The target is a bacterial protein of the MoaD/ThiS family: MSAGTLAAGTPAAGLVRVTLPAALTEFTGGRSTVDVPGAPAPVGDILAALGAAHPGVRDRLITERGHLRPHVNIFVDGENIRFLSGLDTPVTDGAELVVLPAVSGG

The starting binder is a nanobody, numbered sequentially along its chain: QVQLVESGGGLVQAGGSLTLSCVASGRTSSILAMGWFRQAPGKEREFVAAISNAYGVTNYADSVKGRFTISRDDAKNTVYLQMNSLKPEETAVYYCAAETLDPERGYILMYLYWGQGTQVTVSS

Predicted complex (target, then binder):
């Protein structure tokens, strides 16, 4: 079977590989890494797509007001988005997102 | 396991300049970012500047933008804070802090490691 033949009519892959902490794998069928469509897009839109594909995950990352939860950190291609544009940080096709929990020292 | 030692504090006239240094040792490969914080008497500790380890991206408090510059020397595991056009209200103890990855837990320890601080006094 060749996915390349079927993909001839499919737009360029807009997938983002998202790595999740162990606490969230109960929402992904036990997978720590999932591919999410929608790139290129801001991080916030990728997280919305992640939540649509895996119900429950977005609520663990984003508050009701649309803000990233304080102890959640997201890296786009190795850089923490707090050094970039936060949830507005652009995510390119084929990028990697890594979601990690944090413990702060105050 | 990261130790941080600040140096370079002292007394300086308003409008003057001062360079702070922070040397990291121990498990420095785990460092994701280093930053400077300050605490003036009777005030809460506040963020000043940070630099990421991956790509050296810098971030500054609005109050210091254009006057302070954070930089690093990876070969010496040292981060610098160049402070120009200093104001008396910037008198404070300045702390270096590090954010690290805990590889056993997969957690980020956000500014859990701190130096002992260095006093900066800006006289009018």
């Amino acid at each position: 079977m060749s996915a390349g033949t079927l993909a001839a009519g499919t737009p360029a892959a807009g997938l983002v590989r998202v790595t999740l902490p162990a606490a969230l794998t109960e929402f992904t069928g036990g997978r720590s890494t999932v591919d999410v469509p929608g790139a290129p897009a801001p991080v916030g839109d990728i997280l919305a797509a992640l939540g649509a594909a895996h119900p429950g995950v977005r609520d663990r990352l984003i508050t009701e007001r649309g803000h990233l939860r304080p102890h959640v950190n997201i890296f786009v291609d190795g850089e923490n988005i707090r050094f970039l544009s936060g949830l507005d940080t652009p995510v390119t096709d084929g990028a990697e997102l890594v979601v990690l929990p944090a413990v702060s020292g105050g | 396991q990261v130790q941080l030692v600040e140096s370079g504090g002292g007394l300086v006239q308003a409008g003057g300049s001062l360079t702070l240094s922070c040397v990291a040792s121990g498990r420095t490969s785990s460092i994701l970012a280093m930053g400077w914080f300050r605490q003036a008497p009777g005030k809460e500790r506040e963020f000043v500047a940070a630099i990421s380890n991956a790509y050296g991206v810098t971030n500054y408090a609005d109050s210091v933008k254009g006057r302070f510059t954070i930089s690093r020397d990876d070969a010496k595991n040292t981060v610098y804070l160049q402070m120009n056009s200093l104001k008396p209200e910037e008198t404070a103890v300045y702390y270096c802090a590090a954010e690290t990855l805990d590889p056993e837990r997969g957690y980020i320890l956000m500014y859990l490691y701190w130096g002992q601080g260095t006093q900066v006094t800006v006289s009018s």

The site has two neighboring parts. One is the target's loop from Asp77 to Asn80 and the helix after it, which carries Arg82, Phe83 and Leu84. The other comprises the strand residues Asn73, Phe75, Leu100 and Pro101, together with the tail from Ala102 to Gly106. All the structures and outcomes here come from computation, and none has been tested at the bench.

At the outset, the binder's Ala33, Ala50, Ser52, Val57 and Asn59 gather around the target's Phe83, while its Ser52 and Tyr55 also engage the Asp77 loop. In CDR1, Leu32 touches the target's Phe75. In CDR3, Glu99 forms a salt bridge with the target's Arg82, and Tyr107, Ile108 and Met110 lie along the strand and tail. Each step modifies the incumbent, the best design up to that point, and is judged against it.

The first step changes the binder's Tyr55 to Thr, which is predicted to be very harmful. The tyrosine in CDR2 hydrogen-bonds to the backbone of the target's Asp77 and rests against Glu79. With threonine, the complex can no longer be modelled reliably. Threonine keeps a hydroxyl but probably lacks the reach and the flat surface to do the same job.

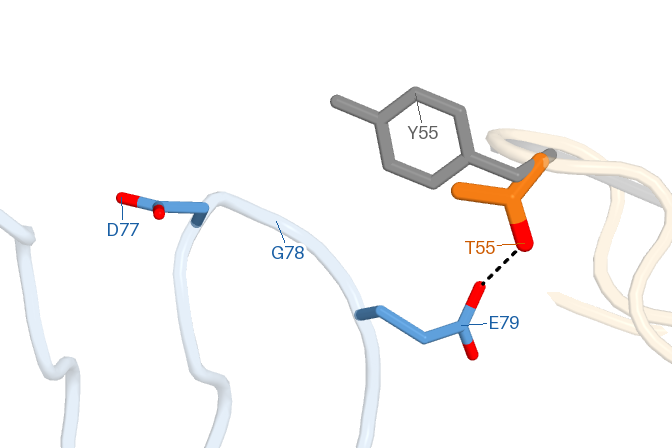
Tyr55 to Thr beside the target's Asp77, Gly78 and Glu79, with the old side chain in gray, the new one in orange and target residues in blue. The close-ups each come from a single predicted structure, whose polar contacts are dashed; the description keeps to bonds found in a majority of the models.

Next comes Tyr55 to Trp, and the calculation favors it. Tryptophan preserves the hydrogen bond to the Asp77 backbone and the contact with Glu79. It also spreads over the target's Asp77 and Leu84, and its own backbone now bonds to Glu79. The indole seems to suit this loop because it offers a hydrogen-bond donor on a broader ring. The Trp55 design becomes the incumbent.

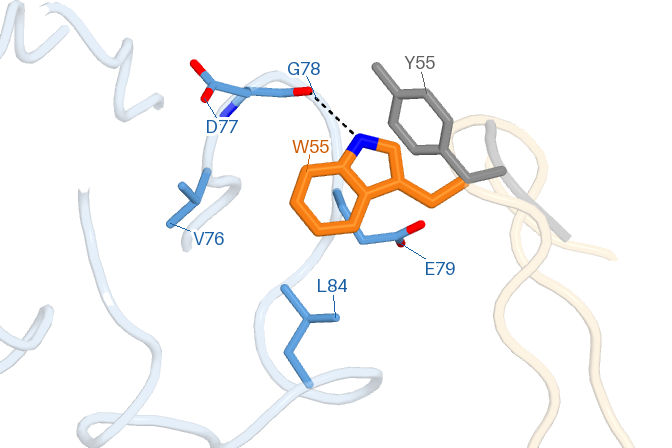
Tyr55 to Trp, with the target's Asp77, Glu79 and Leu84.

In CDR3, Ile108 to Tyr is strongly disfavored. The isoleucine nestles among the target's Asn73, Phe75, Leu100 and Ala102, while its backbone pairs with that of Pro101 and Val103. The tyrosine variant has no trustworthy placement, so I can only infer that a long, rigid ring with a polar tip sits poorly in this largely hydrophobic hollow.

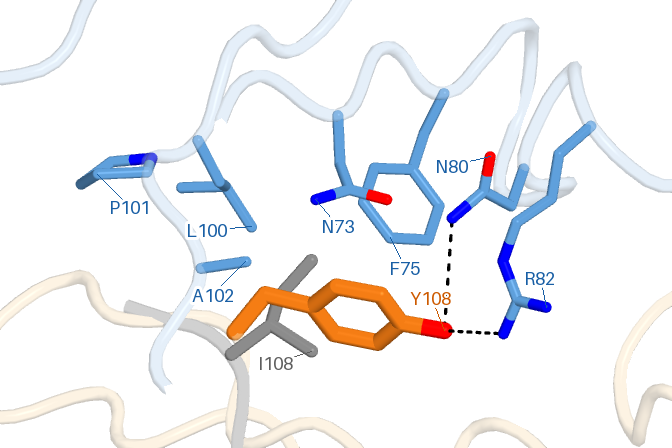
Ile108 to Tyr among the target's Asn73, Phe75, Leu100 and Ala102.

Ile108 to Phe is also predicted to be very harmful, and again the binding arrangement is uncertain. Phenylalanine lacks the hydroxyl, so polarity alone cannot account for the tyrosine result. The size or shape of the ring is the likelier difficulty, and Ile108 stays.

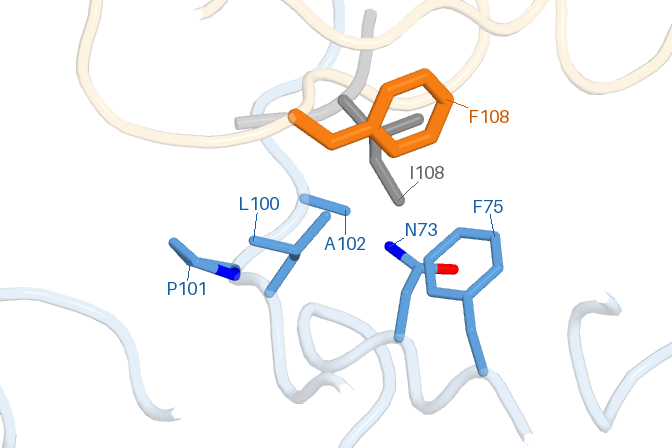
Ile108 to Phe, with the target's Asn73, Phe75, Leu100 and Ala102.

Back in CDR2, the calculation heavily disfavors Ser52 to Lys. The serine hydrogen-bonds to the target's Glu79 while lying against Phe83, and the lysine variant yields no dependable complex. A positive charge beside a glutamate looks attractive, but serine works at very short range, and there may be no room for a long chain.

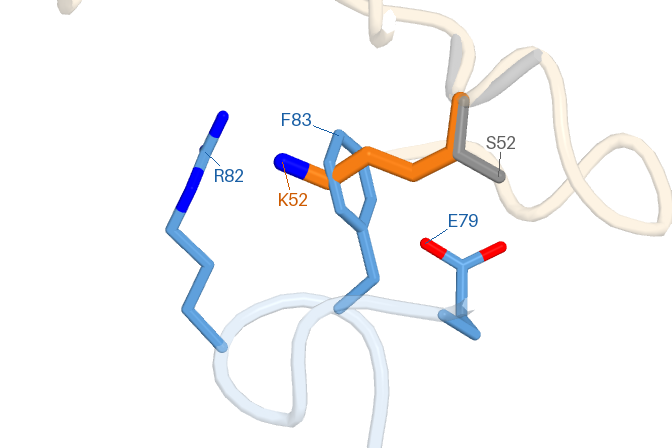
Ser52 to Lys, overlaid on the earlier design's pose, near the target's Glu79, Arg82 and Phe83.

The substitution Met110 to Pro is predicted to be helpful. In the incumbent, this CDR3 methionine touches the target's Ala102 and Ser104 and makes backbone hydrogen bonds with Val103 and Gly105. Proline, which has no amide hydrogen, retains only the Ala102 contact, although the binder's Tyr107 now reaches the target's Val103. The gain despite lost hydrogen bonds suggests that proline holds the loop in a shape suited to the tail. Pro110 is carried forward.

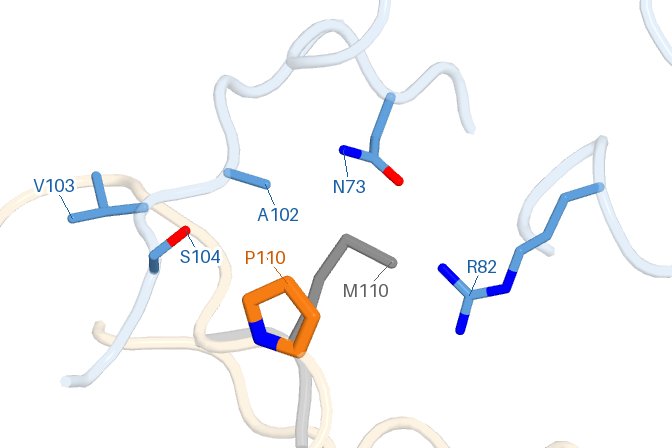
Met110 to Pro alongside the target's Ala102, Val103 and Ser104.

With Ser52 to Thr, the predicted effect is harmful. Threonine keeps both the Glu79 hydrogen bond and the Phe83 contact, and even presses more closely on Glu79. However, the binder's Ala33 and Ala50 lose touch with Phe83, and its Ala54 with Glu79. One added methyl group apparently props the surfaces apart, which fits the idea that space here is tight.

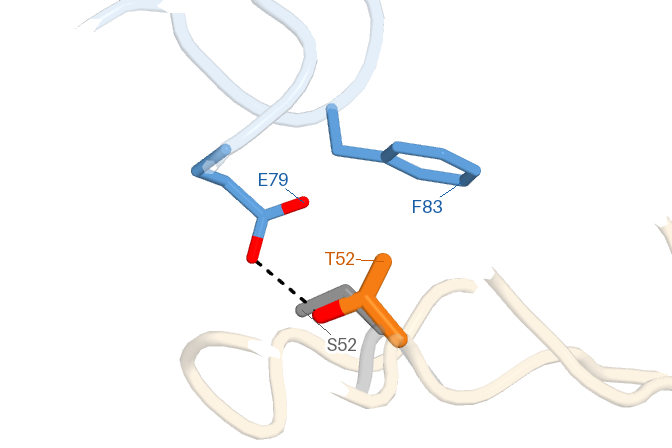
Ser52 to Thr, with the target's Glu79 and Phe83.

Further along CDR2, Val57 to Ser is favored by the calculation. Valine simply leans on the target's Phe83, whereas serine keeps that contact and adds a hydrogen bond to Glu79. The binder's Asn59 also gains a bond to the backbone of the target's Arg82, while its Leu32 slips off Phe75 and its Ala54 off Glu79. A small polar group plausibly suits this border between an aromatic ring and a carboxylate. Ser57 joins the incumbent.

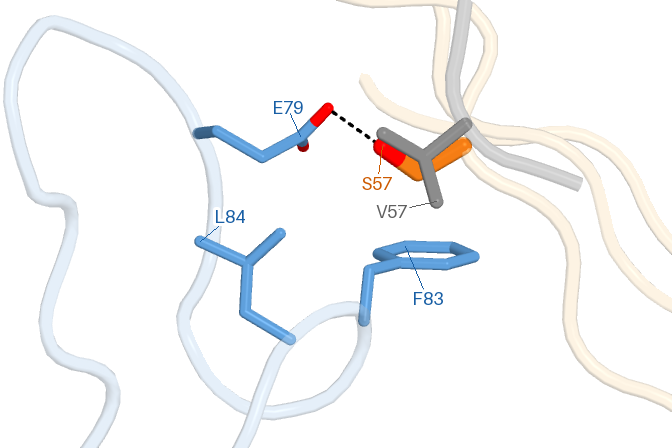
Val57 to Ser, near the target's Glu79, Phe83 and Leu84.

Changing the binder's Ala54 to Pro is predicted to be very harmful. Both residues only graze the target's Gly78 and Glu79, and the binder's Leu32 actually recovers its contact with Phe75, so the contacts do not explain the result. Proline may distort the CDR2 turn that presents Ser52 and Trp55.

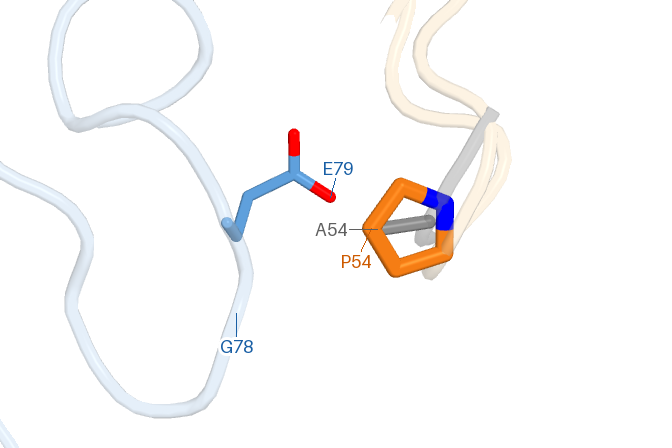
Ala54 to Pro beside the target's Gly78 and Glu79.

The calculation strongly disfavors Ile108 to Glu. The isoleucine's close fit and backbone pairing give way to a complex that cannot be placed with any assurance. Burying a carboxylate against the target's Phe75 and Leu100 would mean stripping away its water with no positive partner in the hollow, which is a likely reason.

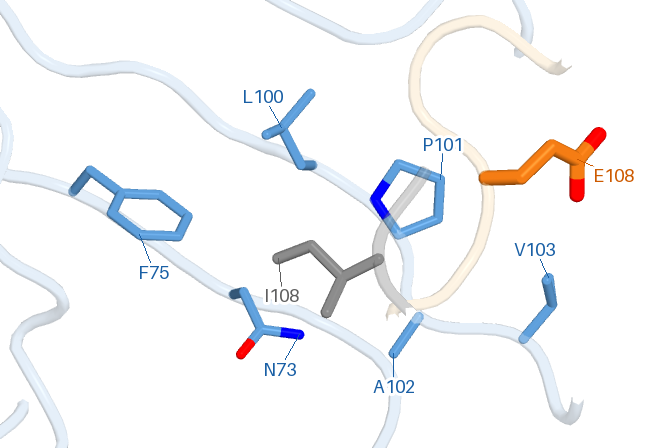
Ile108 to Glu, overlaid on the earlier design's pose, among the target's Asn73, Phe75, Leu100 and Ala102.

Trp55 to Ser comes out as very harmful in the prediction. Serine manages a hydrogen bond to the target's Glu79, but the bond to the Asp77 backbone is gone, as is the ring's coverage of Asp77, Glu79 and Leu84. Together with the threonine result, this suggests that a small hydroxyl cannot stand in for an aromatic surface here.

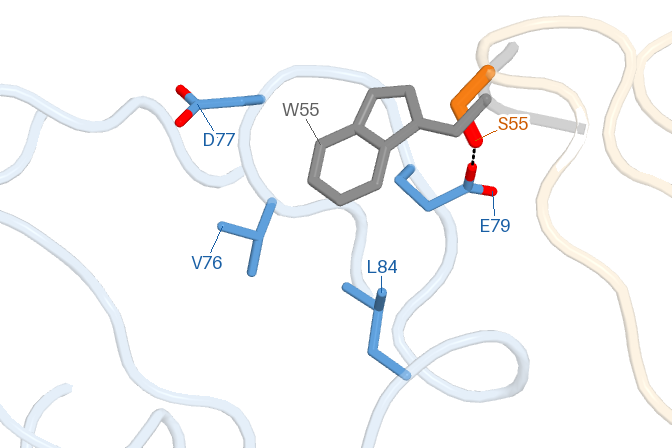
Trp55 to Ser, with the target's Asp77, Glu79 and Leu84.

The next step combines Ser52 to Tyr, Tyr107 to Phe and Leu112 to Pro, and the set is strongly disfavored. In the incumbent, Ser52 engages the target's Glu79 and Phe83, Tyr107 lies against Pro101 and Val103, and Leu112 meets Gly105. The variant has no reliable binding geometry. A bulky residue at 52 is suspect given the earlier steps, but the effects of the three substitutions cannot be separated.

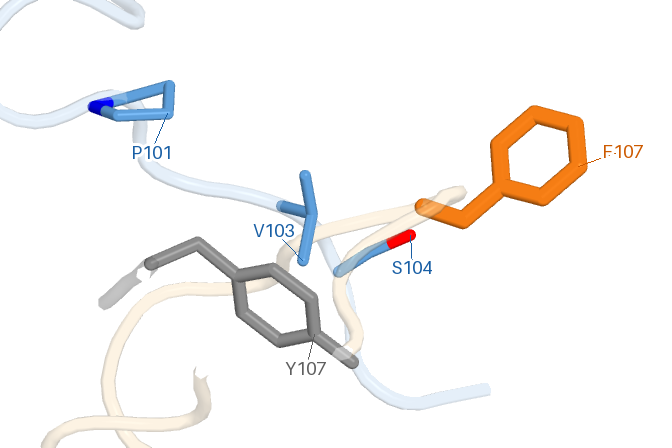
Tyr107 to Phe, overlaid on the earlier design's pose, with the target's Pro101, Val103 and Ser104.

Pro110 to Gly is predicted to be very harmful. Glycine restores a backbone hydrogen bond with the target's Val103 but gives up the side-chain contact with Ala102 that both methionine and proline make. It is also the most flexible residue. I infer that covering Ala102, restraining the loop, or both, matter more than that hydrogen bond.

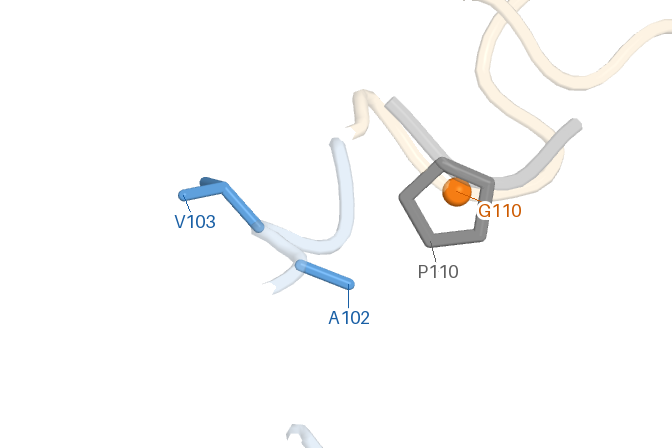
Pro110 to Gly next to the target's Ala102 and Val103.

One position earlier in CDR3, Leu109 to Val is disfavored by the calculation. Either side chain merely brushes the target's Val103, so the interface offers no clear explanation. Branching close to the backbone might alter the loop's preferred shape. Leu109 is retained.

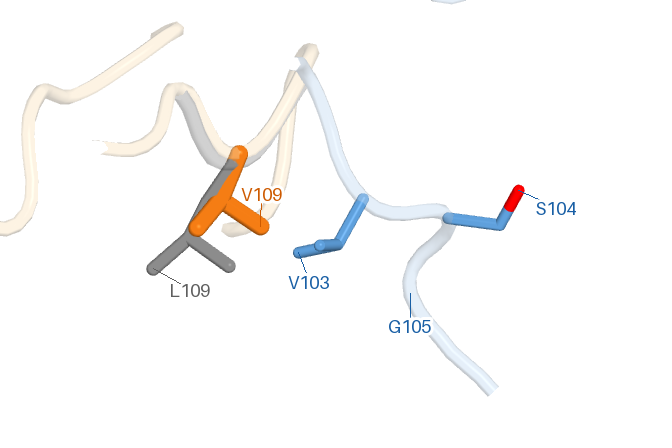
Leu109 to Val, near the target's Val103, Ser104 and Gly105.

For Ser52 to His, the prediction is a very harmful effect. Histidine could in principle bond to the target's Glu79 and stack on Phe83, the serine's partners, yet no convincing complex emerges. Every replacement tried here is larger than serine, and crowding is the simplest explanation common to them all.

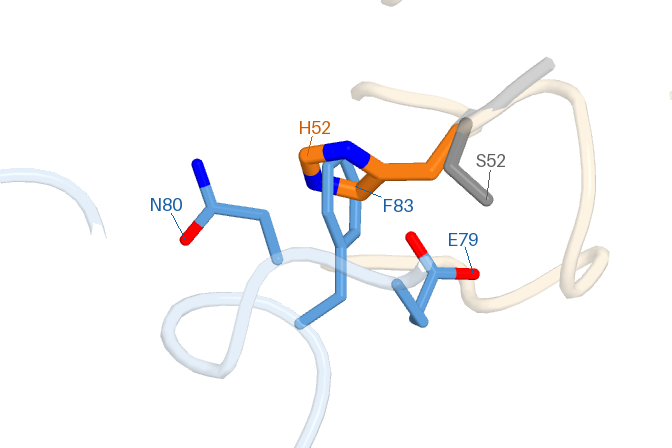
Ser52 to His, overlaid on the earlier design's pose, beside the target's Glu79, Asn80 and Phe83.

Ile108 to Phe now returns, in an incumbent that has since acquired Pro110 and Ser57, and it is strongly disfavored. This time the complex can be modelled. Phenylalanine meets the same target residues, Asn73, Phe75, Leu100 and Ala102, the backbone pairing with Pro101 and Val103 survives, and the binder's Leu32 regains Phe75. Nothing in these contacts accounts for the penalty, though the ring may fit only with strain.

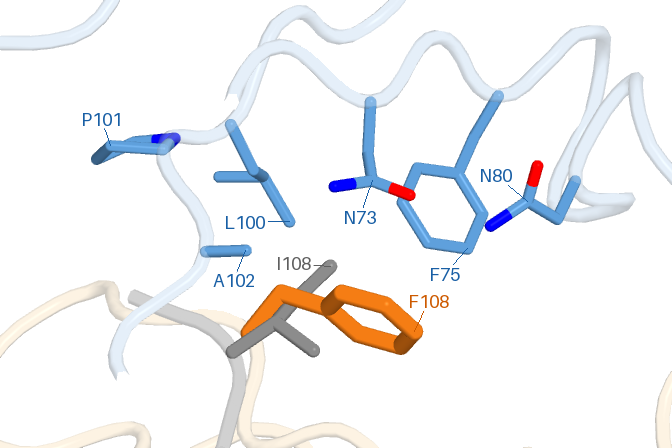
Ile108 to Phe in the Ser57 and Pro110 background, with the target's Asn73, Phe75, Leu100 and Ala102.

Asn59 to Ile, Tyr107 to Ile and Ile108 to Val are then made together, and the combination is predicted to be helpful. Ile59 loses the hydrogen bond to the target's Arg82 backbone but stays against Phe83, a natural partner for a hydrocarbon side chain. Ile107 keeps the Val103 contact and releases Pro101. Val108 preserves all of the isoleucine's contacts and backbone pairing, and the binder's Leu32 again meets Phe75. Compact aliphatic groups seem to suit these surfaces, but no single substitution can take the credit. All three enter the incumbent.

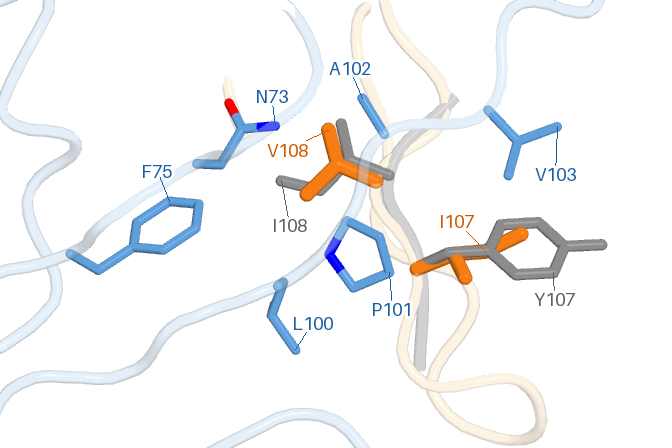
Ile108 to Val and Tyr107 to Ile, with the target's Phe75, Leu100, Pro101, Ala102 and Val103.

That design is the best of the run. It carries Trp55, Ser57, Ile59, Ile107, Val108 and Pro110, has a confidently modelled interface, and is strongly favored over the start by the calculation. Its sequence is: QVQLVESGGGLVQAGGSLTLSCVASGRTSSILAMGWFRQAPGKEREFVAAISNAWGSTIYADSVKGRFTISRDDAKNTVYLQMNSLKPEETAVYYCAAETLDPERGIVLPYLYWGQGTQVTVSS

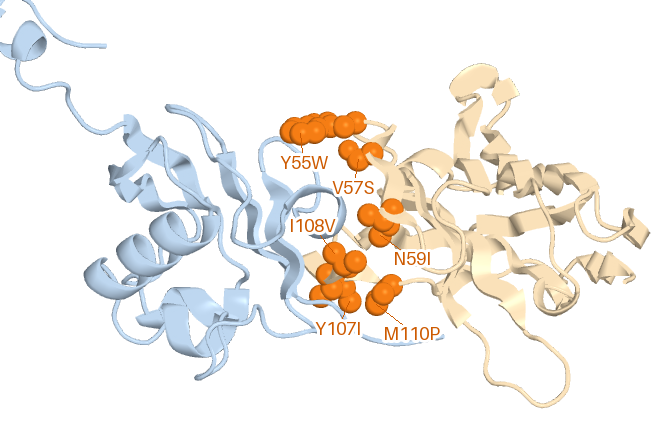
The whole final complex, with the target in pale blue, the binder in pale orange and the side chains that differ from the start as orange spheres.

For this target, the predictions favor a binder that holds the Asp77 loop and Phe83 with CDR2 while pairing CDR3 with the strand and tail. Binder position 55 calls for a large aromatic hydrogen-bond donor, with tryptophan the best of those tried. The target's Phe83 is best served by mostly small neighbors, namely Ala33, Ala50, Ser52 and Ser57, with Ile59 alongside. Ser52 also bonds to Glu79, whereas the corresponding bond from Ser57 is absent from the final model and may be dispensable.

In CDR3, the predictions favor a compact, branched aliphatic residue at 108, valine or isoleucine, lying against the target's Phe75 and Leu100 with its backbone paired to Pro101 and Val103. Proline is preferred at 110, over Ala102. Ile107 and Leu112 cover the target's Val103 and Gly105, though neither position was varied alone. The calculation disfavors enlarging Ser52, small polar residues at 55, and rings or a negative charge at 108. It also disfavors proline at 54, valine at 109 and glycine at 110, which suggests that the shape of each loop matters as well as the contacts it makes.